A tryptophan lay among the helices that formed the binding site on the target, an anti-sigma-factor antagonist from Halorhodospira. The binder was a nanobody, numbered here sequentially along its chain rather than by an antibody scheme. All structures and binding effects described below were computed, and none was measured.

Target sequence: MTRAALENGVDGRWRVTGRLELDTVGALWPQGTALFTAEGGVCEIDLAGVERTDSAGVALLIDWTRQARAHGGRLCLCHVPQQLLAIVHASGAEGVLEIADEPA

Starting nanobody: QVQLQESGGGLVQAGGSLRLSCKASGIDVSSGFMTWYRQAPGKERELVALILSFGITATVDSVKGRFTISRDNVQNTVYLEMNNLKPEDTAVYYCNAQDRLDGAEYWGQGTQVTVSS

Predicted starting complex, target first:
């Protein structure tokens, strides 16, 4: 299992890879906060590389989404793994996250 | 300049309850990433619960349903409500704050929780 990472892809899309869980979200939180609250624009996050997640990982994505919106931007998630979608549905968070279609 | 002060620890019988407090200064708990950790004797420090900037919370599975993290933005304080305590919850509990913008971490001195059987 890899630790979590947030990287810029060659297509200008951000990527989250590895474990997105309680013990890893702390390292990612400030990175995303700095990037997704920068002035303006729509940011996309590709989640195809997320190997495992839990409710803390979903909470992080919700927090990033709200932070981006509060600063006049938007955060869109693509290639959302089925495990992550299941947690979003179970926690009632569908209406908070902007999720593009199609799992990776 | 950032300071975190934990309080509320003590000795309690199994099944009992305690409420831990973490008073912050120099950092705003409403905009930070606030976390409770614990460290039992001879073990590594482990994450227990977290609360994010919009009040979203998560807890580790071993304390889910028994522990609740919350905060009071007026008093700039984070709480850990601990119910149905078990001997394995015995540890020093630490408050951790992470700065929203630069990720700098700050730790309190810890408060001892002892659960007797």
């Amino acid at each position: 299992m890899t630790r979590a990472a947030l990287e810029n892809g060659v297509d200008g899309r951000w990527r989250v890879t590895g474990r997105l869980e309680l013990d890893t979200v702390g390292a990612l939180w400030p990175q995303g906060t700095a990037l997704f609250t920068a002035e303006g624009g729509v940011c996309e996050i590709d989640l195809a590389g997320v190997e495992r997640t839990d409710s803390a990982g979903v909470a992080l994505l919700i927090d990033w989404t709200r932070q981006a919106r509060a600063h006049g931007g938007r955060l869109c998630l693509c290639h959302v793994p089925q495990q992550l979608l299941a947690i979003v549905h179970a926690s009632g968070a569908e209406g908070v996250l902007e999720i593009a279609d199609e799992p990776a | 300049q950032v300071q975190l002060q934990e309080s509320g620890g003590g000795l309690v019988q199994a099944g009992g309850s305690l409420r831990l407090s973490c008073k912050a200064s120099g950092i705003d708990v409403s905009s930070g990433f606030m976390t409770w950790y614990r460290q039992a004797p001879g073990k590594e420090r482990e994450l227990v619960a977290l609360i994010l900037s919009f009040g979203i919370t998560a807890t580790v599975d071993s304390v889910k349903g028994r522990f609740t993290i919350s905060r009071d933005n007026v008093q700039n304080t984070v709480y850990l409500e601990m119910n149905n305590l078990k001997p394995e919850d015995t540890a020093v509990y630490y408050c951790n704050a992470q700065d929203r913008l630069d990720g700098a971490e700050y730790w309190g001195q810890g408060t001892q929780v002892t659960v007797s059987s």

In the starting model, that tryptophan, target Trp29, was contacted by binder Phe33 in CDR1 and Arg100 in CDR3. The binder's CDR2 lay along the target helix bearing Ala59 and Asp63, while binder Leu47, Leu50 and Val60 gathered around Leu22 in a target loop. Each round made replacements in the best design so far, termed the reference, and was judged against it.

## Round 1: Leu50Glu and Gly103Asp

Leu50Glu in CDR2 and Gly103Asp in CDR3 together gave a predicted loss. Binder Leu50 had rested against target Leu22, and Gly103 had only grazed target Pro30. The variant could not be placed reliably on the target, so its contacts were unknown. A carboxylate beside a leucine would plausibly be costly, but the two replacements were not separated. Neither was kept.

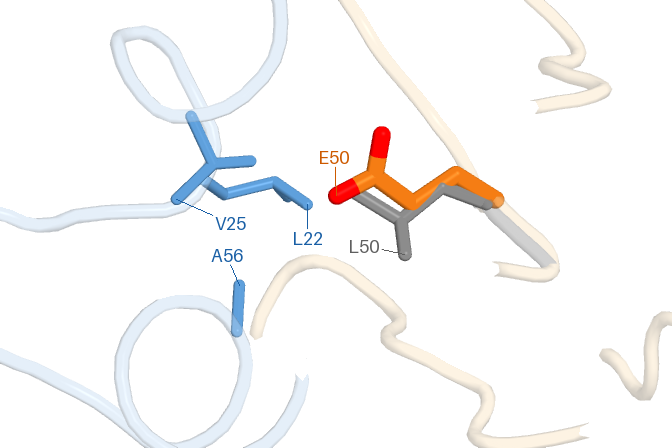
Leu50Glu near target Leu22, Val25 and Ala56, with the variant laid onto the earlier design's pose, the old side chain in gray, the new one in orange and target residues in blue. Throughout, dashed lines are the polar contacts of just the one model drawn; the text follows the consensus of the predictions, so the two can differ.

## Round 2: Leu52Met

With Leu52Met in CDR2, predicted binding was stronger. The leucine had packed against target Ala59 and Asp63, and methionine retained both while also reaching target Leu60. The backbones of binder Ser53 and Phe54 gained hydrogen bonds to Asp63, and binder Ile56 came to rest on that residue too. The longer, unbranched side chain may have let the whole loop sit more closely on the helix. This variant became the reference.

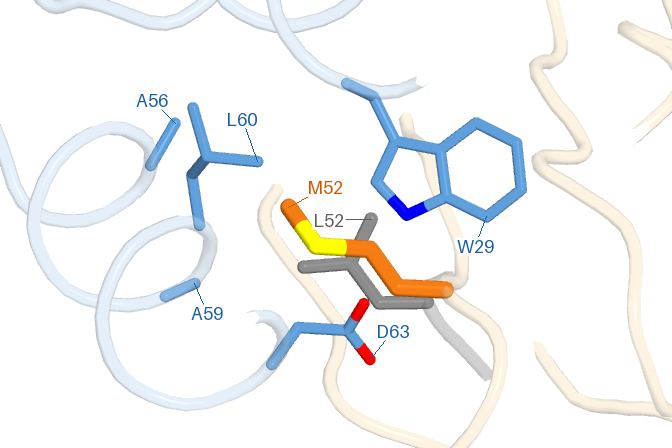
Leu52Met with target Trp29, Ala56, Ala59, Leu60 and Asp63.

## Round 3: Ile56Val

Ile56Val in CDR2 left predicted binding essentially unchanged. Isoleucine had touched target Ala59, Ile62 and Asp63, whereas valine, shorter by one carbon, reached only Ala59. The forfeited contacts apparently contributed little. The reference retained Ile56.

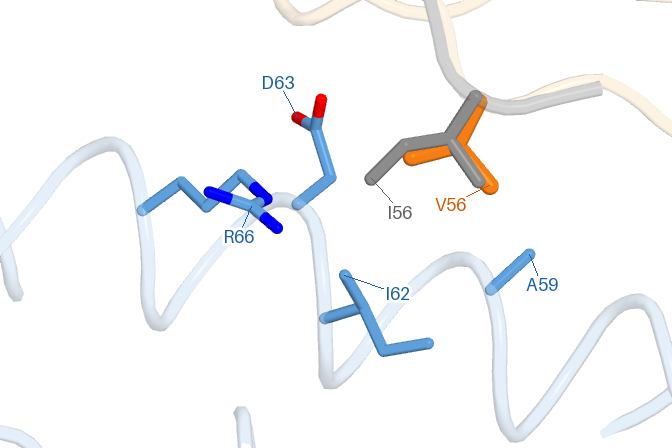
Ile56Val with target Ala59, Ile62, Asp63 and Arg66.

## Round 4: Asp28Thr

Asp28Thr in CDR1 led to a predicted loss. Neither side chain made a persistent contact with the target, so the interface did not explain the result. An effect on loop shape or overall charge was possible but undemonstrated. Asp28 stayed.

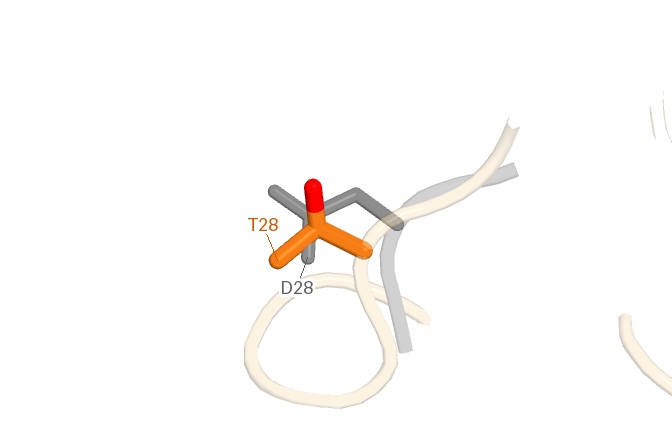
Asp28Thr, with no target residue close enough to be drawn.

## Round 5: Gln98Ile and Gly103Glu

The CDR3 replacements Gln98Ile and Gly103Glu produced a predicted gain. Binder Gln98 had formed a hydrogen bond with the backbone of target Gly26, and isoleucine exchanged this for packing against Gly26 and Pro30. At binder position 103, glutamate lay against target Pro30, which glycine had scarcely reached. Glycine and proline present little polar side-chain surface, so covering them with carbon atoms probably helped, although the gain could not be assigned to either replacement alone. Both entered the reference.

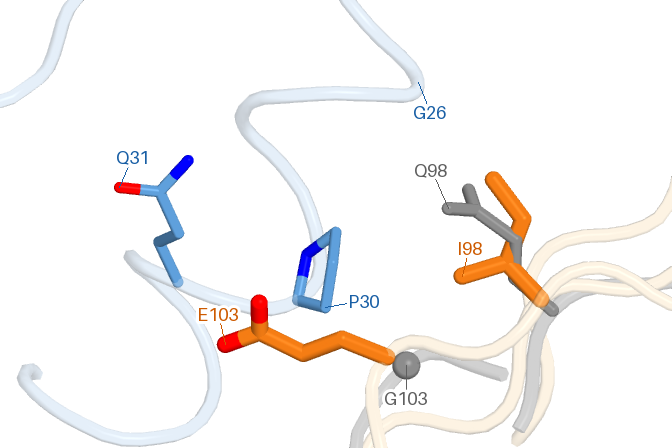
Gln98Ile and Gly103Glu with target Gly26, Pro30 and Gln31.

## Round 6: Ser53Thr

Predicted binding was weaker after Ser53Thr in CDR2. Serine had formed hydrogen bonds to target Asp63 and Gln67, in addition to a backbone bond to Asp63. Threonine preserved the backbone bond but otherwise merely leaned on Gln67. Although it also carries a hydroxyl, its extra methyl group may have prevented that hydroxyl from facing its partners. Ser53 was retained.

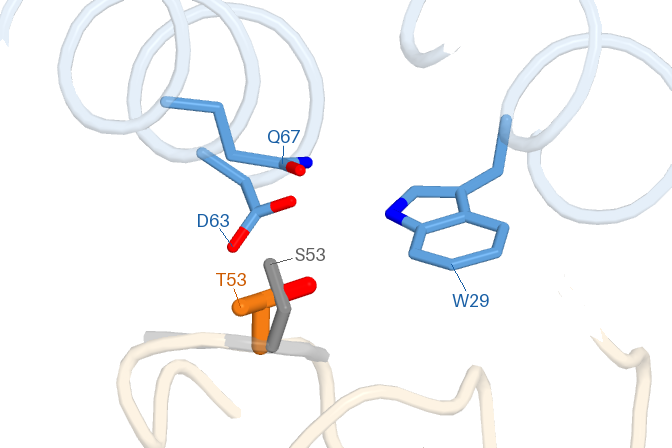
Ser53Thr with target Trp29, Asp63 and Gln67.

## Round 7: Leu50Asp and Glu103Met

Combining Leu50Asp in CDR2 with Glu103Met in CDR3 caused a large predicted loss. Where leucine had packed on target Leu22, aspartate only brushed Leu22 and Val25. Binder Phe33 also lost its contact with target Val25, and binder Ile98 lost target Gly26. Methionine, meanwhile, extended the reach of position 103 from target Pro30 to Thr33 and Ala34, and binder Arg100 gained a hydrogen bond to target Gln67. The charge beside Leu22 seemed the likelier cause, though the pairing left this unproven. Both replacements were discarded.

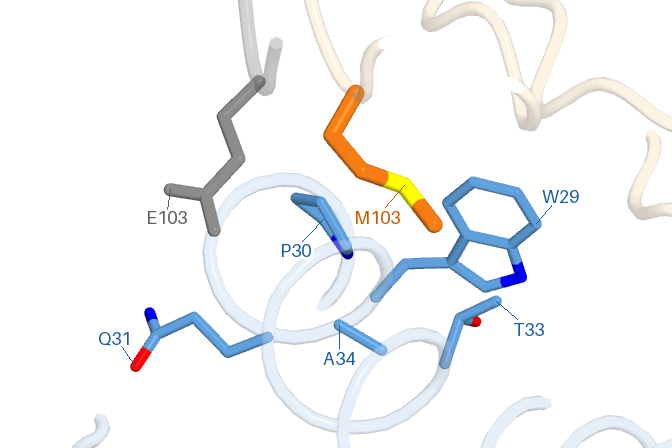
Glu103Met with target Trp29, Pro30, Gln31, Thr33 and Ala34.

## Round 8: Leu50Ser

Leu50Ser on its own made predicted binding much weaker. Serine hardly reached target Leu22, against which leucine had packed, and binder Val60 in the framework lost its contact with Leu22 as well. Because serine is uncharged, removing the leucine's nonpolar bulk appeared sufficient to disrupt this hydrophobic cluster. The same deficit may have contributed in rounds 1 and 7. Leu50 remained in the reference.

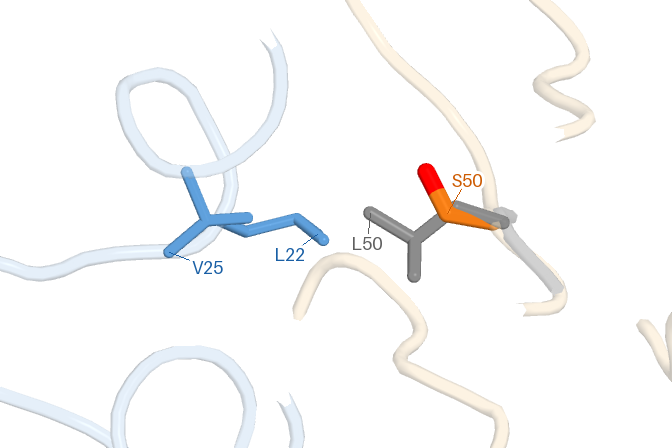
Leu50Ser with target Leu22 and Val25.

## Round 9: Gly32Ala

Gly32Ala in CDR1 made no appreciable difference to predicted binding. Glycine and alanine both sat at the fringe of target Trp29, so the added methyl group seemed to be accommodated without supplying useful packing. It was not carried forward.

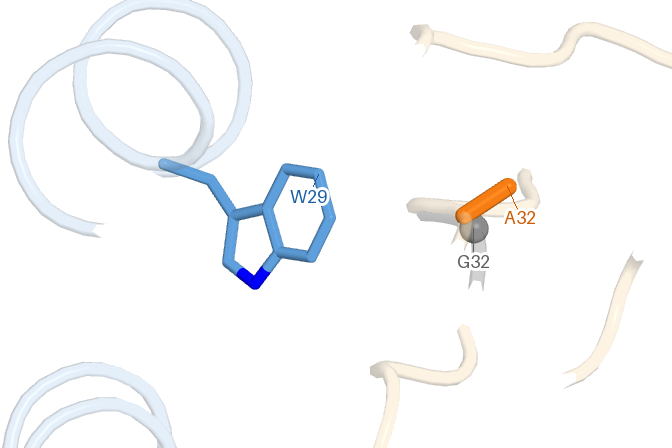
Gly32Ala beside target Trp29.

## Round 10: Ser53Leu and Arg100Trp

A large predicted loss followed Ser53Leu in CDR2 and Arg100Trp in CDR3. Leucine rested on target Gln67 but made none of serine's hydrogen bonds to Asp63 or Gln67, not even the one from the backbone. Arginine, in this reference, had packed on target Trp29 and Thr33 and formed a hydrogen bond to Thr37. Tryptophan kept that packing and added target Ala34 but gave up the bond, while binder Ile98 lost contact with target Gly26. Added nonpolar surface apparently could not compensate for the polar contacts, though each replacement's share was unknown. The reference was unchanged.

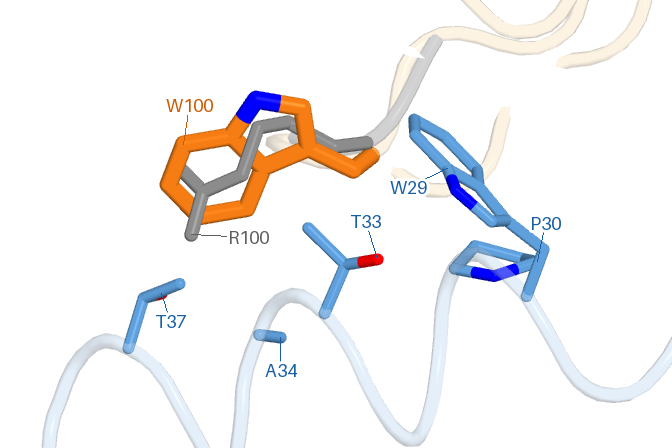
Arg100Trp with target Trp29, Pro30, Thr33, Ala34 and Thr37.

## Round 11: Glu103Leu

Glu103Leu in CDR3 yielded a predicted gain. Glutamate had contacted only target Pro30, whereas leucine covered Pro30, Thr33 and Ala34, whose ring and methyl groups suit a nonpolar partner. Target Gln67 gained a hydrogen bond from binder Arg100 and lost the one from Ser53, and binder Ile98 no longer packed on target Gly26. The broader hydrophobic contact probably accounted for the gain. Methionine had covered the same patch in round 7, which further suggested that Leu50Asp was responsible for that predicted loss. Leu103 was adopted into the reference.

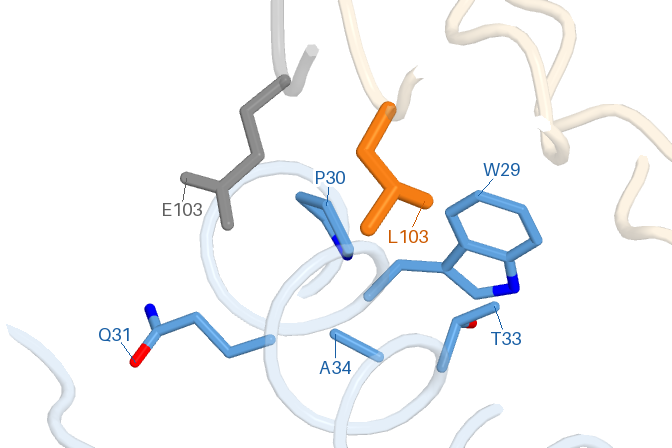
Glu103Leu with target Trp29, Pro30, Gln31, Thr33 and Ala34.

## Round 12: Phe54Tyr and Arg100Gln

With Phe54Tyr in CDR2 and Arg100Gln in CDR3, predicted binding was much weaker. Tyrosine reproduced phenylalanine's packing on target Arg66 and Gln67 and its backbone hydrogen bond to Asp63. Glutamine kept arginine's contact with target Trp29 and its hydrogen bond to Gln67, but lost the packing on Thr33 and the bond to His71. Binder Leu103 also parted from target Thr33 and Ala34. These changes pointed to the shorter, neutral side chain at position 100, although an effect of the tyrosine could not be excluded. Neither replacement was retained.

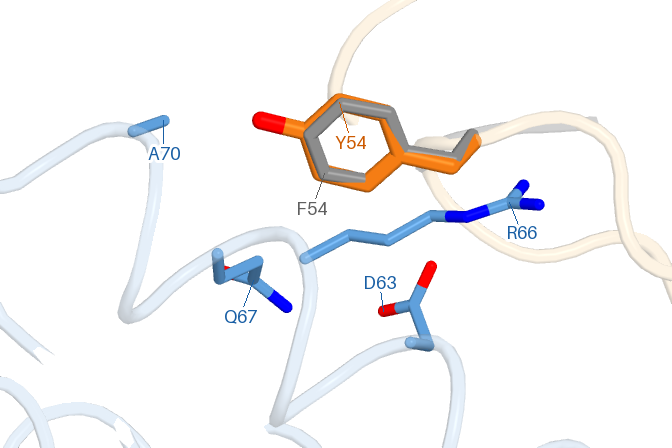
Phe54Tyr with target Asp63, Arg66, Gln67 and Ala70.

## Round 13: Leu50Met and Arg100Ser

Leu50Met in CDR2, paired with Arg100Ser in CDR3, resulted in a large predicted loss. No dependable bound arrangement emerged for comparison with the reference, where Leu50 met target Leu22 and Arg100 spanned target Trp29, Thr33, Gln67 and His71. Serine is presumably too short for that span, while methionine is nonpolar but shaped differently from leucine. Either could have contributed, and both were set aside.

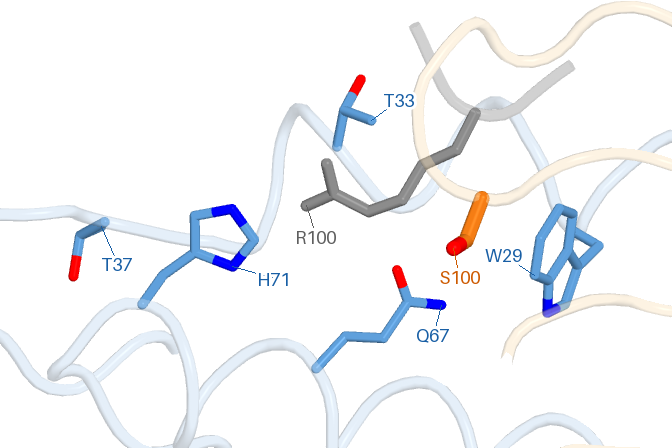
Arg100Ser with target Trp29, Thr33, Thr37, Gln67 and His71.

## Round 14: Gly32Pro

Predicted binding was much weaker with Gly32Pro in CDR1. Glycine had made only glancing contact with target Trp29, and the proline variant had no reliable position on the target. Since alanine had been tolerated, the likely difficulty was proline's constrained backbone and missing amide hydrogen, which could have displaced the adjacent binder Phe33. Gly32 was kept.

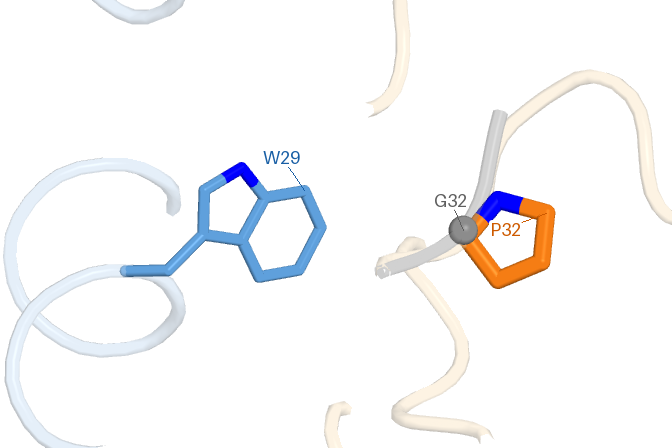
Gly32Pro beside target Trp29.

## Round 15: Ile56Asp

Ile56Asp in CDR2 was neutral for predicted binding. Like valine earlier, aspartate kept the contact with target Ala59 and relinquished Ile62 and Asp63, while binder Met52 gained packing on target Val25. Tolerance of both a smaller side chain and a charged one suggested that this position was peripheral, perhaps partly exposed to solvent. The reference again retained Ile56.

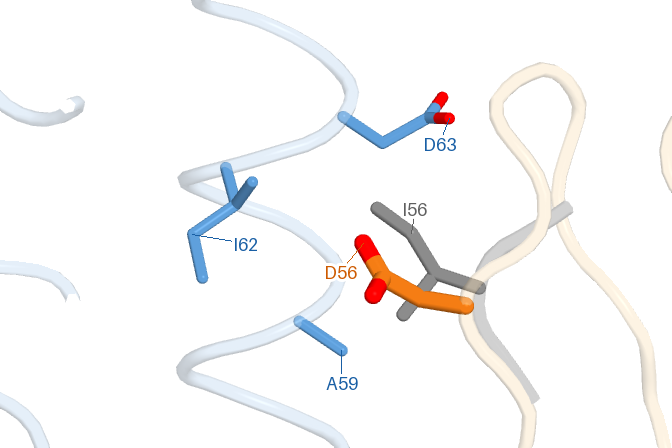
Ile56Asp with target Ala59, Ile62 and Asp63.

## Round 16: Ile56Val and Ile98Gly

Ile56Val in CDR2 and Ile98Gly in CDR3 jointly gave a large predicted loss. In the reference, Ile56 had lain on target Ala59, Ile62 and Asp63, and Ile98 on target Trp29 and Pro30, but the variant's placement was too uncertain to assign contacts. Ile56Val alone had been neutral in an earlier reference, which implicated Ile98Gly. Glycine would remove the packing and could also loosen CDR3. The pair was dropped.

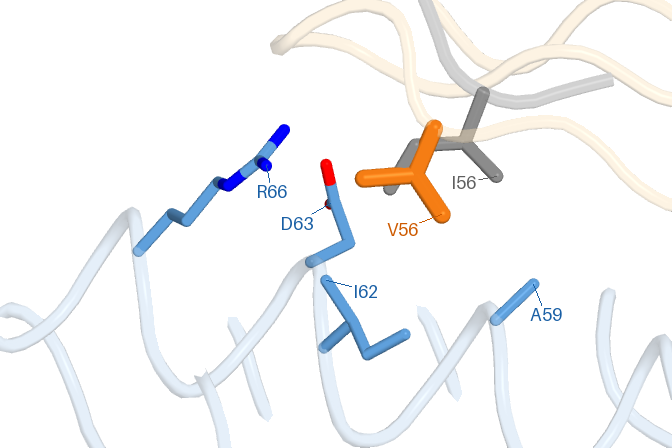
Ile56Val with target Ala59, Ile62, Asp63 and Arg66.

## Round 17: Phe33Trp and Ile98Met

Phe33Trp in CDR1, together with Ile98Met in CDR3, made predicted binding much weaker. Binder Phe33 had covered target Val25, Gly26 and Trp29, with Ile98 alongside on target Trp29 and Pro30. The variant settled into no trustworthy pose. Both new side chains were hydrophobic, so shape may have mattered here, either through crowding by the larger ring or through loss of isoleucine's branching. Neither was carried forward.

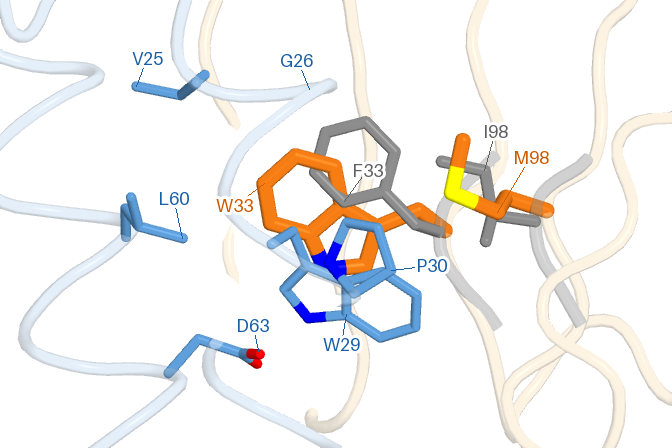
Phe33Trp and Ile98Met with target Val25, Gly26, Trp29, Pro30, Leu60 and Asp63.

## The final design and the target's preferences

The best design was the reference established in round 11, which differed from the start by Leu52Met, Gln98Ile and Gly103Leu. Its predicted binding was much stronger than that of the starting nanobody, and its interface was modelled with confidence.

Final nanobody: QVQLQESGGGLVQAGGSLRLSCKASGIDVSSGFMTWYRQAPGKERELVALIMSFGITATVDSVKGRFTISRDNVQNTVYLEMNNLKPEDTAVYYCNAIDRLDLAEYWGQGTQVTVSS

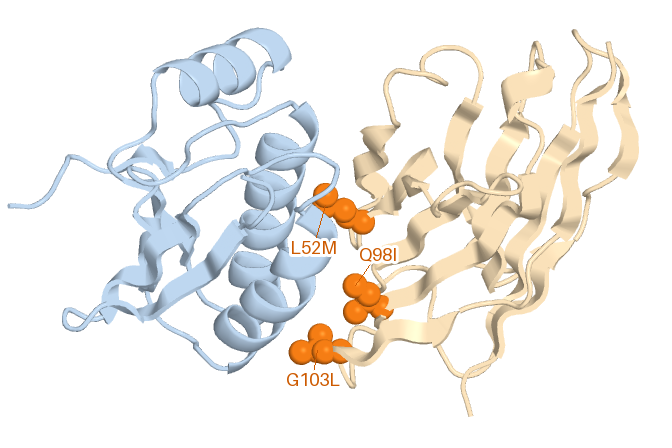
The whole final complex, with the target in pale blue, the binder in pale orange and side chains that differ from the start as orange spheres.

The predictions favored nonpolar side chains on the target's hydrophobic patches. Binder Leu50, flanked by Leu47 and Val60, covered target Leu22, and binder Met52 reached target Ala59 and Leu60. Along the target helix running from Val25 to Ala34, the preferred binder residues were Phe33, Ile98 and Leu103, although the evidence for the first two came only from paired replacements.

On the polar side of the site, the models favored a small hydroxyl at binder position 53, where serine and the backbone of positions 53 and 54 formed hydrogen bonds to target Asp63. They also favored the long side chain of binder Arg100, which lay across target Trp29 and Thr33 and reached Gln67 and His71. Every variant lacking that arginine had much weaker predicted binding, though each carried a second replacement.

Binder position 56 accepted valine or aspartate, and position 32 accepted alanine, without predicted benefit. The predictions argued against small or charged side chains at binder position 50, added bulk at 53, proline at 32, probably glycine at 98 and, for reasons the contacts did not reveal, threonine at 28.